# Fitting a nanobody to a phage tail collar protein

The starting design is a 123-residue nanobody that sits against a bacterial phage tail collar domain-containing protein. Its three binding loops, CDR1, CDR2 and CDR3, cover a helical patch and the target's nearby C-terminal tail.

Target sequence: MSQPYVGEVRSVGFTFAPPGYFKCDGSLKPISEYEALYTLIGTTYGGDGVNTFAVPDLRGRMVVHQGTGQGLSTRTMGQIGGTESVTLTTQTIPAHTHTAFGTAATGNAASPNGALLAAPVDVTTPATTVTQWVPNTASLNLQTIDPGTIQPVGNSLPHENRMSFLTINYIIAWSGIFPSFN

Starting nanobody: QLQLVETGGGLVKPGGSLRLSCVVSGFILRYFVMAWVRQAPGKELEWVSSIAESLGQTYYEDSVKGRFTISTDNAKNTLYLQMSSLKPEDTAVYYCARADAFGGPSVENFQHWGQGTQVTVSS

A model of the two together, with the target as the first chain:
């Protein structure tokens, strides 16, 4: 049965902090009452550094070791990051296409409703050849058609950016054994 | 305004003693890890000793253990280094330094520095 190191963070399954501990809820603490903890962590997690300092705020956050793992970004003590939700933009969706189809069948409908583009027909007398397609083999002067021809889809609503999780509590010791280097 | 001012350096013979002082202002000394760091001519900065008064702990680099004593006087906001059994290899500029958080004996862990005081040990 060992005493904790001052500044030791541990996970617990109960809802309170025992004597000698604080919940890791980002709360401000007076420096004059918790000098040992302040000497160890300073204002790494907040506070004014004159009268107050903060404990870590692990509510809704994952713990990540500081430093630079091989092929990974650098993380520093007290750094926060990530977002609970994301919204896709035109720059963040995968590249994709939609195939448009037509038919060589002779057109026979007066309304576009429920219809496909089809071969045109000249119904006059004498009839002439009507064409409407050009091969994409030359420098063409392309123009846009009215943007209302293609309706937008999607609401740009955010989606959840969290893995599945189970919540427990974290506590930090303000009383205990003083850590030593070397 | 945060200030650290070292005094007490000088010329001393091998085997002699010297006490360095660092008067601080702009902060409460006992709330922080305080250190002495030295730089010999042409050498890199070398951590010498640290004190965490609120932890009741003192730390020393191996080559100075038993010869140097770090202490504080909170009423005077002053950090001391009592040096005894001085050797020529102790010749350096000695700096007073403060850490914002405890990070061990590496000089990168200290954010605030004094101007330094010269200690010369020679016959």
């Amino acid at each position: 049965m060992s005493q904790p190191y001052v500044g030791e963070v541990r996970s617990v399954g109960f809802t309170f902090a025992p004597p000698g501990y604080f919940k890791c809820d980002g709360s401000l603490k007076p420096i004059s009452e918790y000098e040992a903890l302040y000497t160890l962590i300073g204002t790494t997690y907040g506070g004014d550094g004159v009268n107050t300092f903060a404990v870590p705020d692990l509510r809704g956050r994952m713990v990540v070791h500081q430093g630079t793992g091989q092929g990974l970004s650098t993380r520093t003590m007290g750094q926060i990051g990530g977002t609970e939700s994301v919204t896709l933009t035109t720059q963040t969706i995968p590249a994709h296409t939609h195939t448009a189809f037509g038919t060589a069948a002779t057109g026979n409908a007066a309304s576009p409703n429920g219809a496909l583009l089809a071969a045109p027909v000249d119904v006059t007398t004498p009839a002439t050849t009507v064409t409407q397609w050009v091969p994409n083999t030359a420098s063409l002067n392309l123009q846009t058609i009215d943007p209302g021809t293609i309706q937008p889809v999607g609401n740009s609503l955010p989606h959840e950016n969290r893995m599945s999780f189970l919540t427990i509590n974290y506590i930090i010791a303000w009383s205990g054994i003083f850590p030593s280097f070397n | 305004q945060l200030q650290l001012v070292e005094t007490g350096g000088g010329l001393v013979k091998p085997g002699g003693s010297l006490r360095l002082s660092c008067v601080v202002s702009g902060f409460i000394l006992r709330y922080f890890v305080m250190a002495w760091v030295r730089q010999a001519p042409g050498k890199e900065l070398e951590w010498v000793s640290s004190i965490a008064e609120s932890l009741g702990q003192t730390y020393y680099e191996d080559s100075v253990k038993g010869r140097f004593t770090i202490s504080t006087d909170n009423a005077k906001n002053t950090l001391y280094l009592q040096m005894s059994s001085l050797k020529p290899e102790d010749t350096a500029v000695y700096y007073c330094a403060r850490a914002d958080a405890f990070g061990g004996p590496s000089v990168e862990n200290f954010q605030h520095w004094g101007q330094g005081t010269q200690v010369t040990v020679s016959s």

Residues are numbered sequentially along each chain, not by an antibody scheme. In CDR1, Arg30 forms a salt bridge with target Glu35, while Tyr31 and Phe32 lean on target Tyr38. In CDR2, Ser54 hydrogen-bonds to target Thr39, Leu55 spans helix and tail, and Tyr59 lies along the tail. In CDR3, Phe102 makes backbone hydrogen bonds with the helical patch and joins Pro105 and framework Trp47 around target Phe181.

Each candidate is made from the best design so far, called the reference, and compared with it. All structures and binding outcomes here are computed predictions, with no laboratory measurement behind them.

## CDR2 and its base

What does tryptophan in place of Leu55 do? This CDR2 leucine rests on target Ala36, Thr39 and Phe178.

Prediction: Computed binding goes up, and the candidate becomes the reference. Trp55 keeps the contacts with Ala36 and Phe178, though not with Thr39 in this model. Its broad ring probably covers the nonpolar surface between helix and tail more fully.

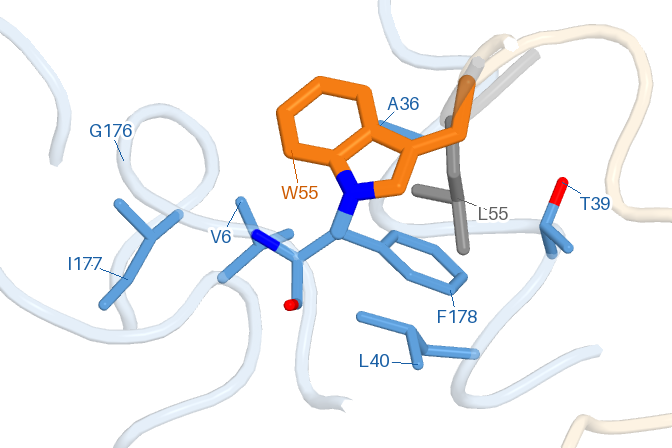
Tryptophan (orange) in place of Leu55 (gray), with target residues in blue, including Ala36, Thr39 and Phe178. Dashes in these pictures mark polar contacts in a single prediction; the description keeps to bonds found in a majority of the models.

How does arginine in place of Ser50 fare? The serine, at the base of CDR2, has no lasting contact with the target.

Prediction: The mutation is predicted to be severely damaging, and Ser50 stays. No reliable bound arrangement emerges, so contacts cannot explain the loss. A long, charged side chain may simply not fit here.

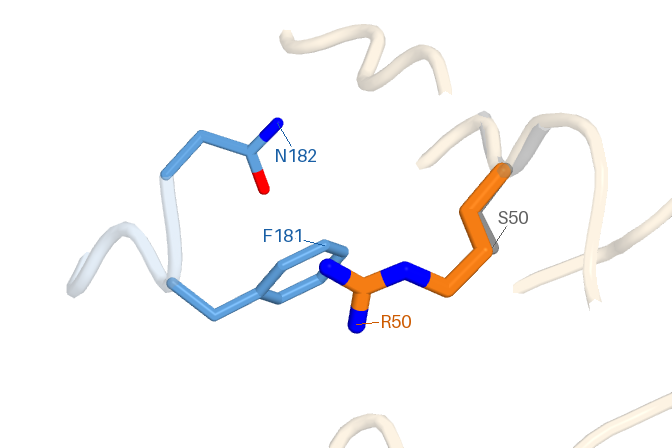
Arginine in place of Ser50, laid onto the earlier design's pose near target Phe181 and Asn182.

## CDR1 and CDR3 around the helical patch

What follows from tyrosine in place of Phe102? This CDR3 residue bonds backbone to backbone with target Thr39 and Leu40, and nestles against Leu40, Phe178 and Phe181.

Prediction: This is a far poorer predicted binder, and it is set aside. The nanobody can no longer be placed with confidence. Tyrosine adds only a hydroxyl, which suggests that this greasy site lacks either room or a hydrogen-bond partner for it.

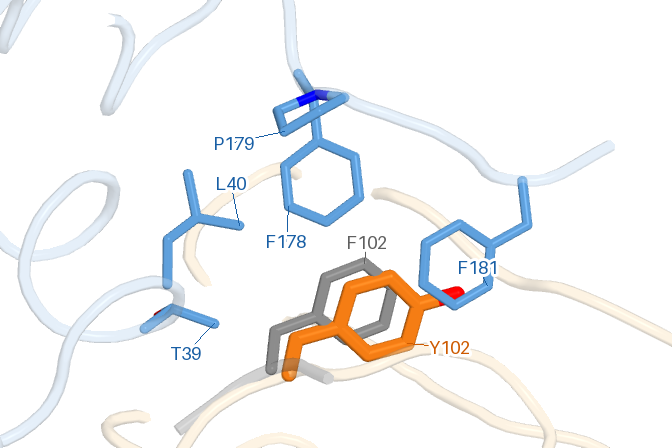
Tyrosine in place of Phe102, with target Thr39, Leu40, Phe178 and Phe181.

What about methionine in place of Phe32, whose ring lies against target Tyr38?

Prediction: The modelled interaction gets weaker, so the reference stands. Met32 only grazes Tyr38, although binder Tyr59 gains contact with target Asn182. A flexible chain seems to match the tyrosine less well than a flat ring does.

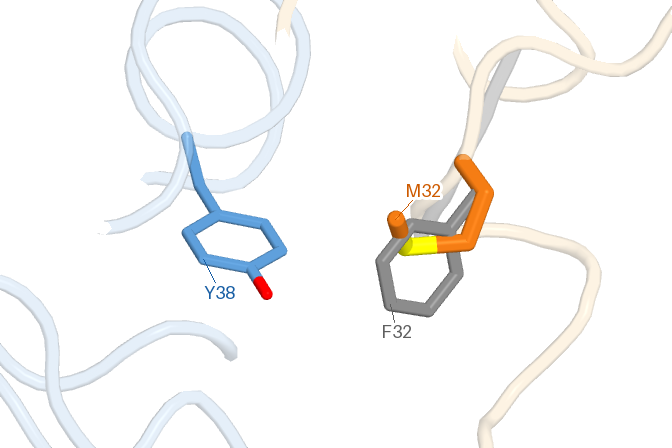
Methionine in place of Phe32, beside target Tyr38.

Does glutamine in place of Asp100 matter? This CDR3 aspartate only brushes target Gly42.

Prediction: Computed binding drops sharply, and Asp100 is retained. The candidate has no dependable pose, a result that so faint a contact does not explain. The aspartate might help hold CDR3 in shape.

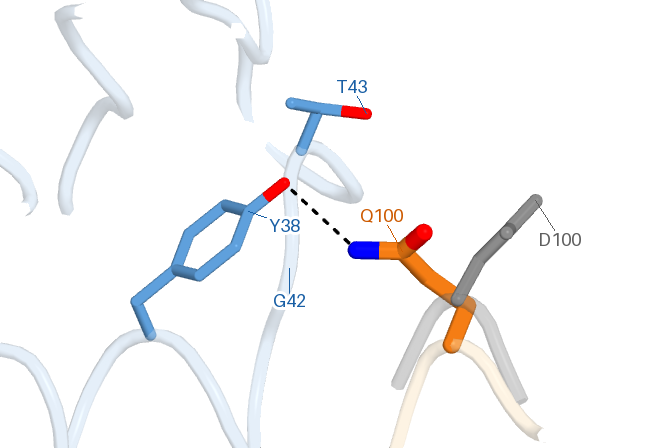
Glutamine in place of Asp100, near target Tyr38, Gly42 and Thr43.

What happens with isoleucine in place of Tyr31? The CDR1 tyrosine touches the target's Ile31, Glu35 and Tyr38, and its backbone hydrogen-bonds to target Thr39.

Prediction: The mutation is predicted to be advantageous and is carried forward. Isoleucine preserves those contacts, while binder Ser54 gains packing against target Glu35 and Trp55 gains a hydrogen bond to the backbone of target Ala36. The smaller side chain may let neighbouring CDR2 settle closer to the helix.

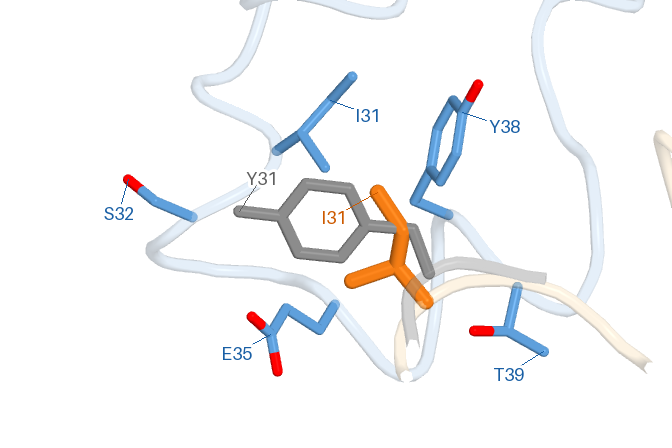
Isoleucine in place of binder Tyr31, with target Ile31, Glu35, Tyr38 and Thr39.

How does the complex respond to histidine in place of Gly104, a CDR3 residue in glancing contact with target Phe181?

Prediction: Histidine is predicted to destabilize the complex greatly, and glycine stays. No convincing bound structure results. The loop may need glycine's small size or its freedom to adopt unusual backbone angles.

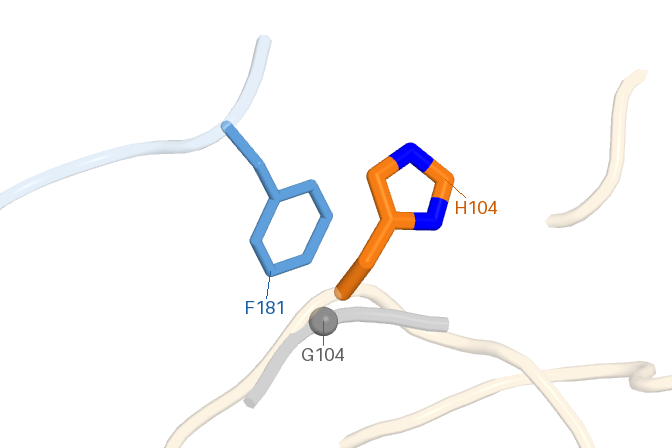
Histidine in place of Gly104, beside target Phe181.

What comes of pairing histidine in place of Phe32 with valine in place of Ala52? Phe32 leans on target Tyr38, while Ala52 in CDR2 makes no consistent contact.

Prediction: The pair gives a better predicted binder, which becomes the reference. His32 both rests against Tyr38 and hydrogen-bonds to it, and Val52 reaches target Thr39, while binder Ser54 loses its packing against Glu35. A polar ring plausibly suits tyrosine, offering the flat face that methionine lacks, but neither mutation can be credited alone.

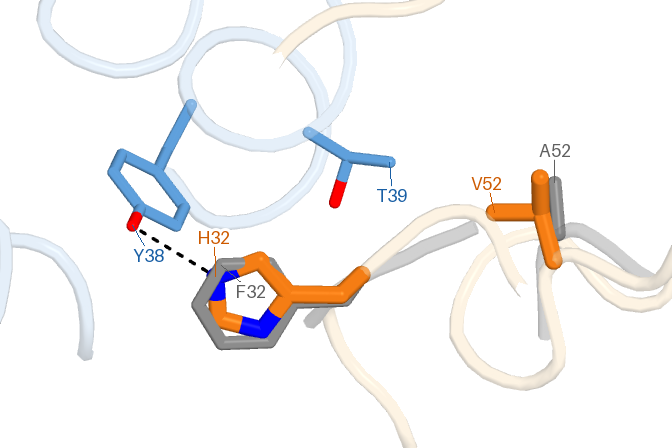
Histidine in place of Phe32 and valine in place of Ala52, with target Tyr38 and Thr39.

## Across the helix and the tail

What is the effect of arginine in place of both Tyr59 and Phe102? Tyr59 lies along target Ser180, Phe181 and Asn182. Phe102 bonds to the backbone of target Thr39 and Leu40, and contacts Leu40, Pro179, Ser180 and Phe181.

Prediction: The modelled interaction gets much weaker, and both aromatic residues stay. The candidate's position on the target is uncertain. Putting charges where rings flank Phe181 is probably costly, though the two effects cannot be separated.

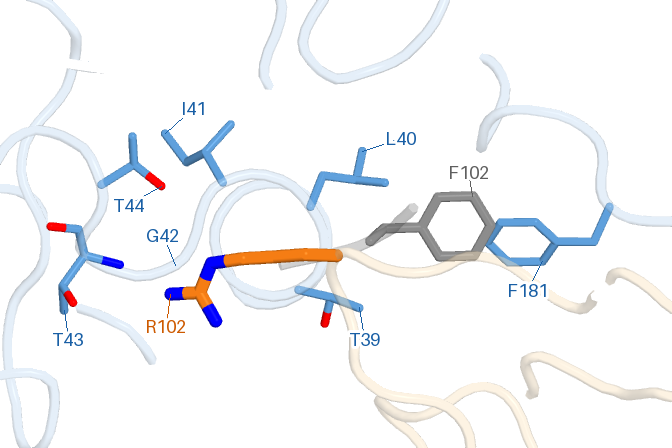
Arginine in place of Phe102, with target residues including Thr39, Leu40 and Phe181.

How about glutamine in place of both Ile31 and Tyr59? Binder Ile31 contacts target Glu35 and Tyr38 and bonds through its backbone to Thr39, while Tyr59 covers the target's tail from Ser180 to Asn182.

Prediction: Together they are predicted to be highly damaging, leaving the reference unchanged. There is no trustworthy pose to inspect. Flexible, polar glutamine may give up useful nonpolar packing at either site or both.

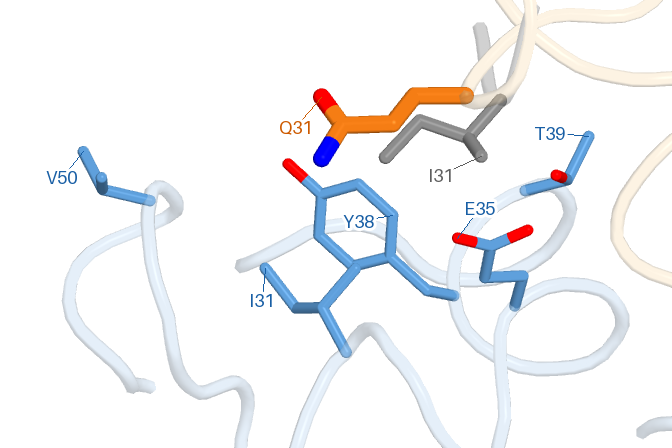
Glutamine in place of binder Ile31, with target residues including Glu35, Tyr38 and Thr39.

What does leucine in place of Ala101 bring? This CDR3 alanine sits against target Ile41.

Prediction: Computed binding goes down, and alanine is kept. Leu101 still meets Ile41, but binder His32 loses both its hydrogen bond and its packing with Tyr38, and Val52 leaves Thr39. The extra bulk seems to shift the other loops away from the helix.

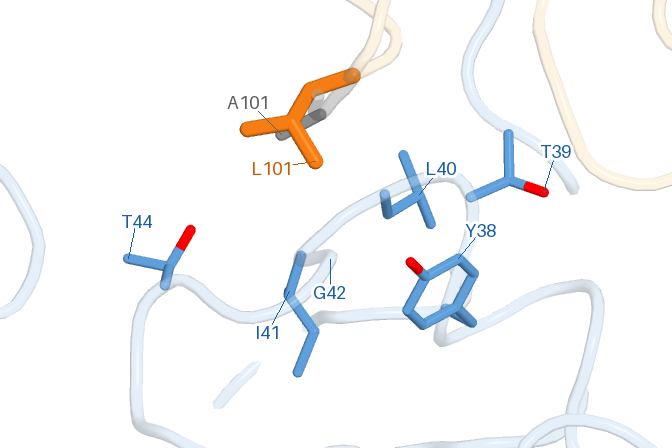
Leucine in place of Ala101, with target residues including Tyr38, Thr39 and Ile41.

How does lysine in place of Gly104 compare with the reference, where the glycine just skims target Phe181?

Prediction: This candidate is a poorer predicted binder and is dropped. Lys104 itself hardly reaches Phe181. Elsewhere, binder Trp55 gains contact with target Val6, Gln57 meets Phe178, and Tyr59 hydrogen-bonds to Ser180. However, binder Trp47, Val52 and Trp55 part from Phe181, Thr39 and Pro179, respectively. As with histidine, adding a side chain may distort the loop.

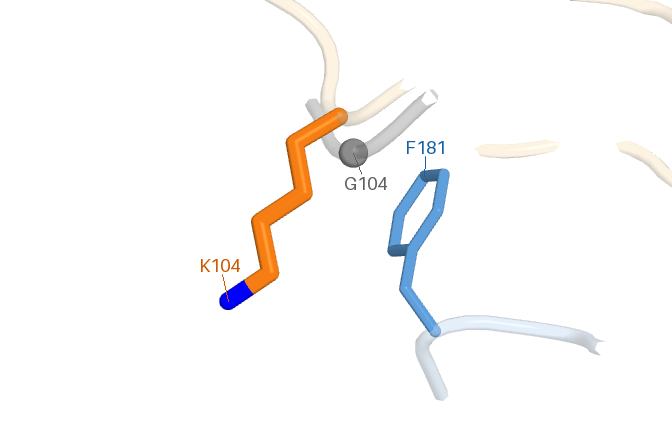
Lysine in place of Gly104, beside target Phe181.

## The loops facing the target's C-terminus

What changes with phenylalanine in place of Gln57, a CDR2 residue at the fringe of target Phe178?

Prediction: The mutation is predicted to be tolerated, with computed binding about level, and the reference stays. Phe57 lies against Phe178 and Ser180, and binder Trp55 reaches Glu35. Meanwhile, binder Trp47, Val52 and Trp55 lose touch with Phe181, Thr39 and Leu40, respectively, so gains and losses may cancel.

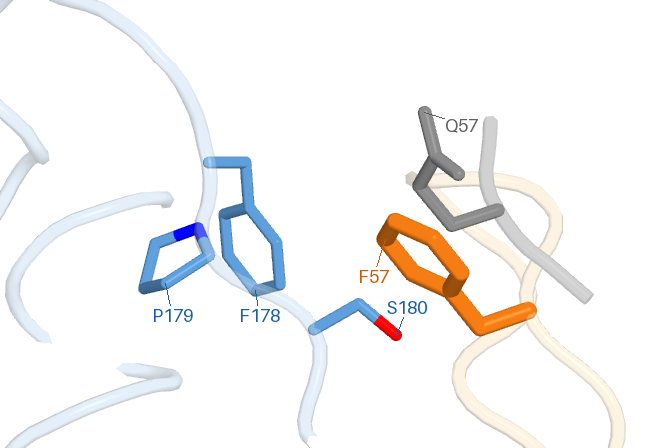
Phenylalanine in place of Gln57, with target Phe178, Pro179 and Ser180.

What about glutamine in place of Val33 together with leucine in place of Gln57? Val33 in CDR1 scarcely meets target Thr39, and Gln57 only brushes Phe178.

Prediction: The combination is predicted to stabilize the complex and becomes the reference. Leu57 settles against Phe178 and Ser180, while Gln33 lightly touches Phe181. Binder Tyr59 gains a hydrogen bond to the backbone of Phe181, Phe102 adds packing against Thr39, and Trp55 reaches Glu35. The contacts lost with Phe57 are lost here too. Since phenylalanine covers the same residues without benefit, the gain may reflect leucine's shape, an indirect effect of Gln33, or both.

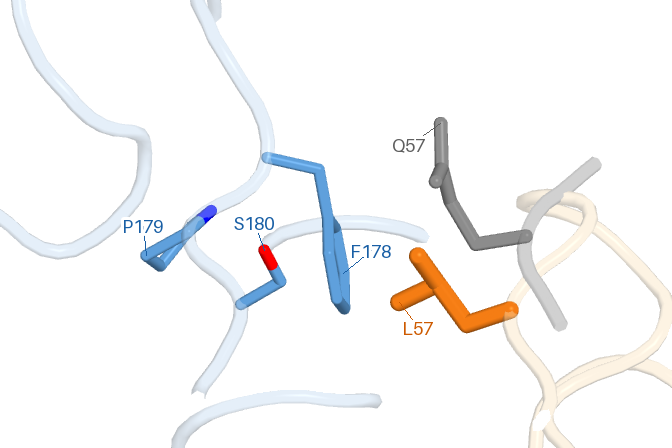
Leucine in place of Gln57, with target Phe178, Pro179 and Ser180.

## Around target Thr39, Ile41 and Phe181

What results from lysine in place of Ala101 and tryptophan in place of Pro105? In CDR3, the alanine touches target Ile41 and the proline rests on Phe181.

Prediction: Computed binding falls steeply, and neither mutation is kept. Both new residues retain those partners, and Lys101 even hydrogen-bonds to target Thr44, while binder Tyr59 loses Asn182. These changes hardly explain so large a drop. Crowding at position 101 or the loss of proline's rigidity could contribute.

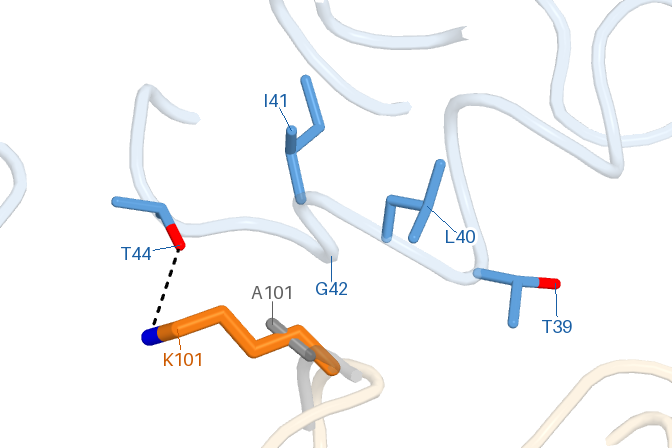
Lysine in place of Ala101, with target residues including Ile41 and Thr44.

How do proline in place of Ile31 and asparagine in place of Phe102 fare? Binder Ile31 touches target Glu35 and Tyr38, with a backbone hydrogen bond to Thr39. Phe102 bonds to the backbone of Thr39 and Leu40 and contacts both, along with Phe178, Ser180 and Phe181.

Prediction: The modelled interaction becomes far weaker, so the reference holds. No well-defined complex emerges. Proline restricts the backbone and lacks an amide hydrogen, and asparagine cannot supply a large nonpolar face, so either could be responsible.

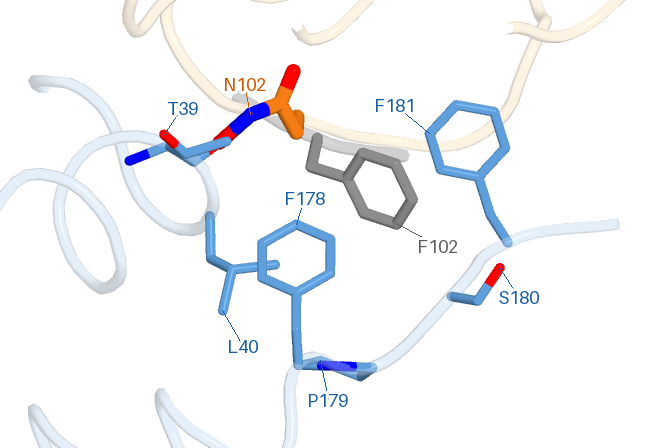
Asparagine in place of Phe102, with target residues including Thr39, Leu40, Phe178 and Phe181.

## The whole interface

The best design overall is the candidate that adds Gln33 and Leu57 to the earlier Trp55, Ile31, His32 and Val52. It is a far better predicted binder than the starting nanobody, and its interface is modelled with confidence.

Final nanobody: QLQLVETGGGLVKPGGSLRLSCVVSGFILRIHQMAWVRQAPGKELEWVSSIVESWGLTYYEDSVKGRFTISTDNAKNTLYLQMSSLKPEDTAVYYCARADAFGGPSVENFQHWGQGTQVTVSS

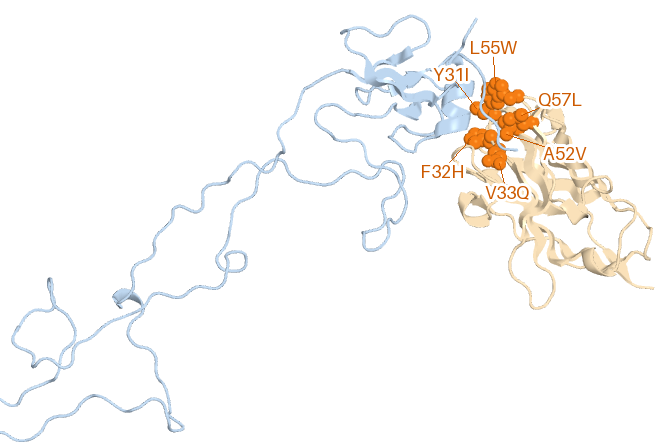
The final complex, with the target pale blue, the binder pale orange and side chains that differ from the start as orange spheres.

The predictions favor a binder that holds the helical patch and the tail together. In CDR3, that means phenylalanine at 102, with its backbone bonded to target Thr39 and Leu40 and its ring among Leu40, Phe178 and Phe181. Around it they favor aspartate at 100, a small alanine at 101 and glycine at 104. Pro105 rests on Phe181, though its contribution is never tested alone.

In CDR1, the favored design keeps Arg30 paired with target Glu35, a compact nonpolar residue at 31, and a ring at 32 against Tyr38, where histidine can also hydrogen-bond. In CDR2, it has tryptophan at 55 spanning helix and tail, with leucine at 57 and tyrosine at 59 along the tail. The support for His32, Leu57 and Tyr59 comes from paired mutations and is less direct.

The predictions argue against polar or charged replacements at 102, added bulk at 101 or 104, arginine at 50 and glutamine at 100. A position that makes little contact is not necessarily free to change, and a new contact is worth judging by what happens across the rest of the interface.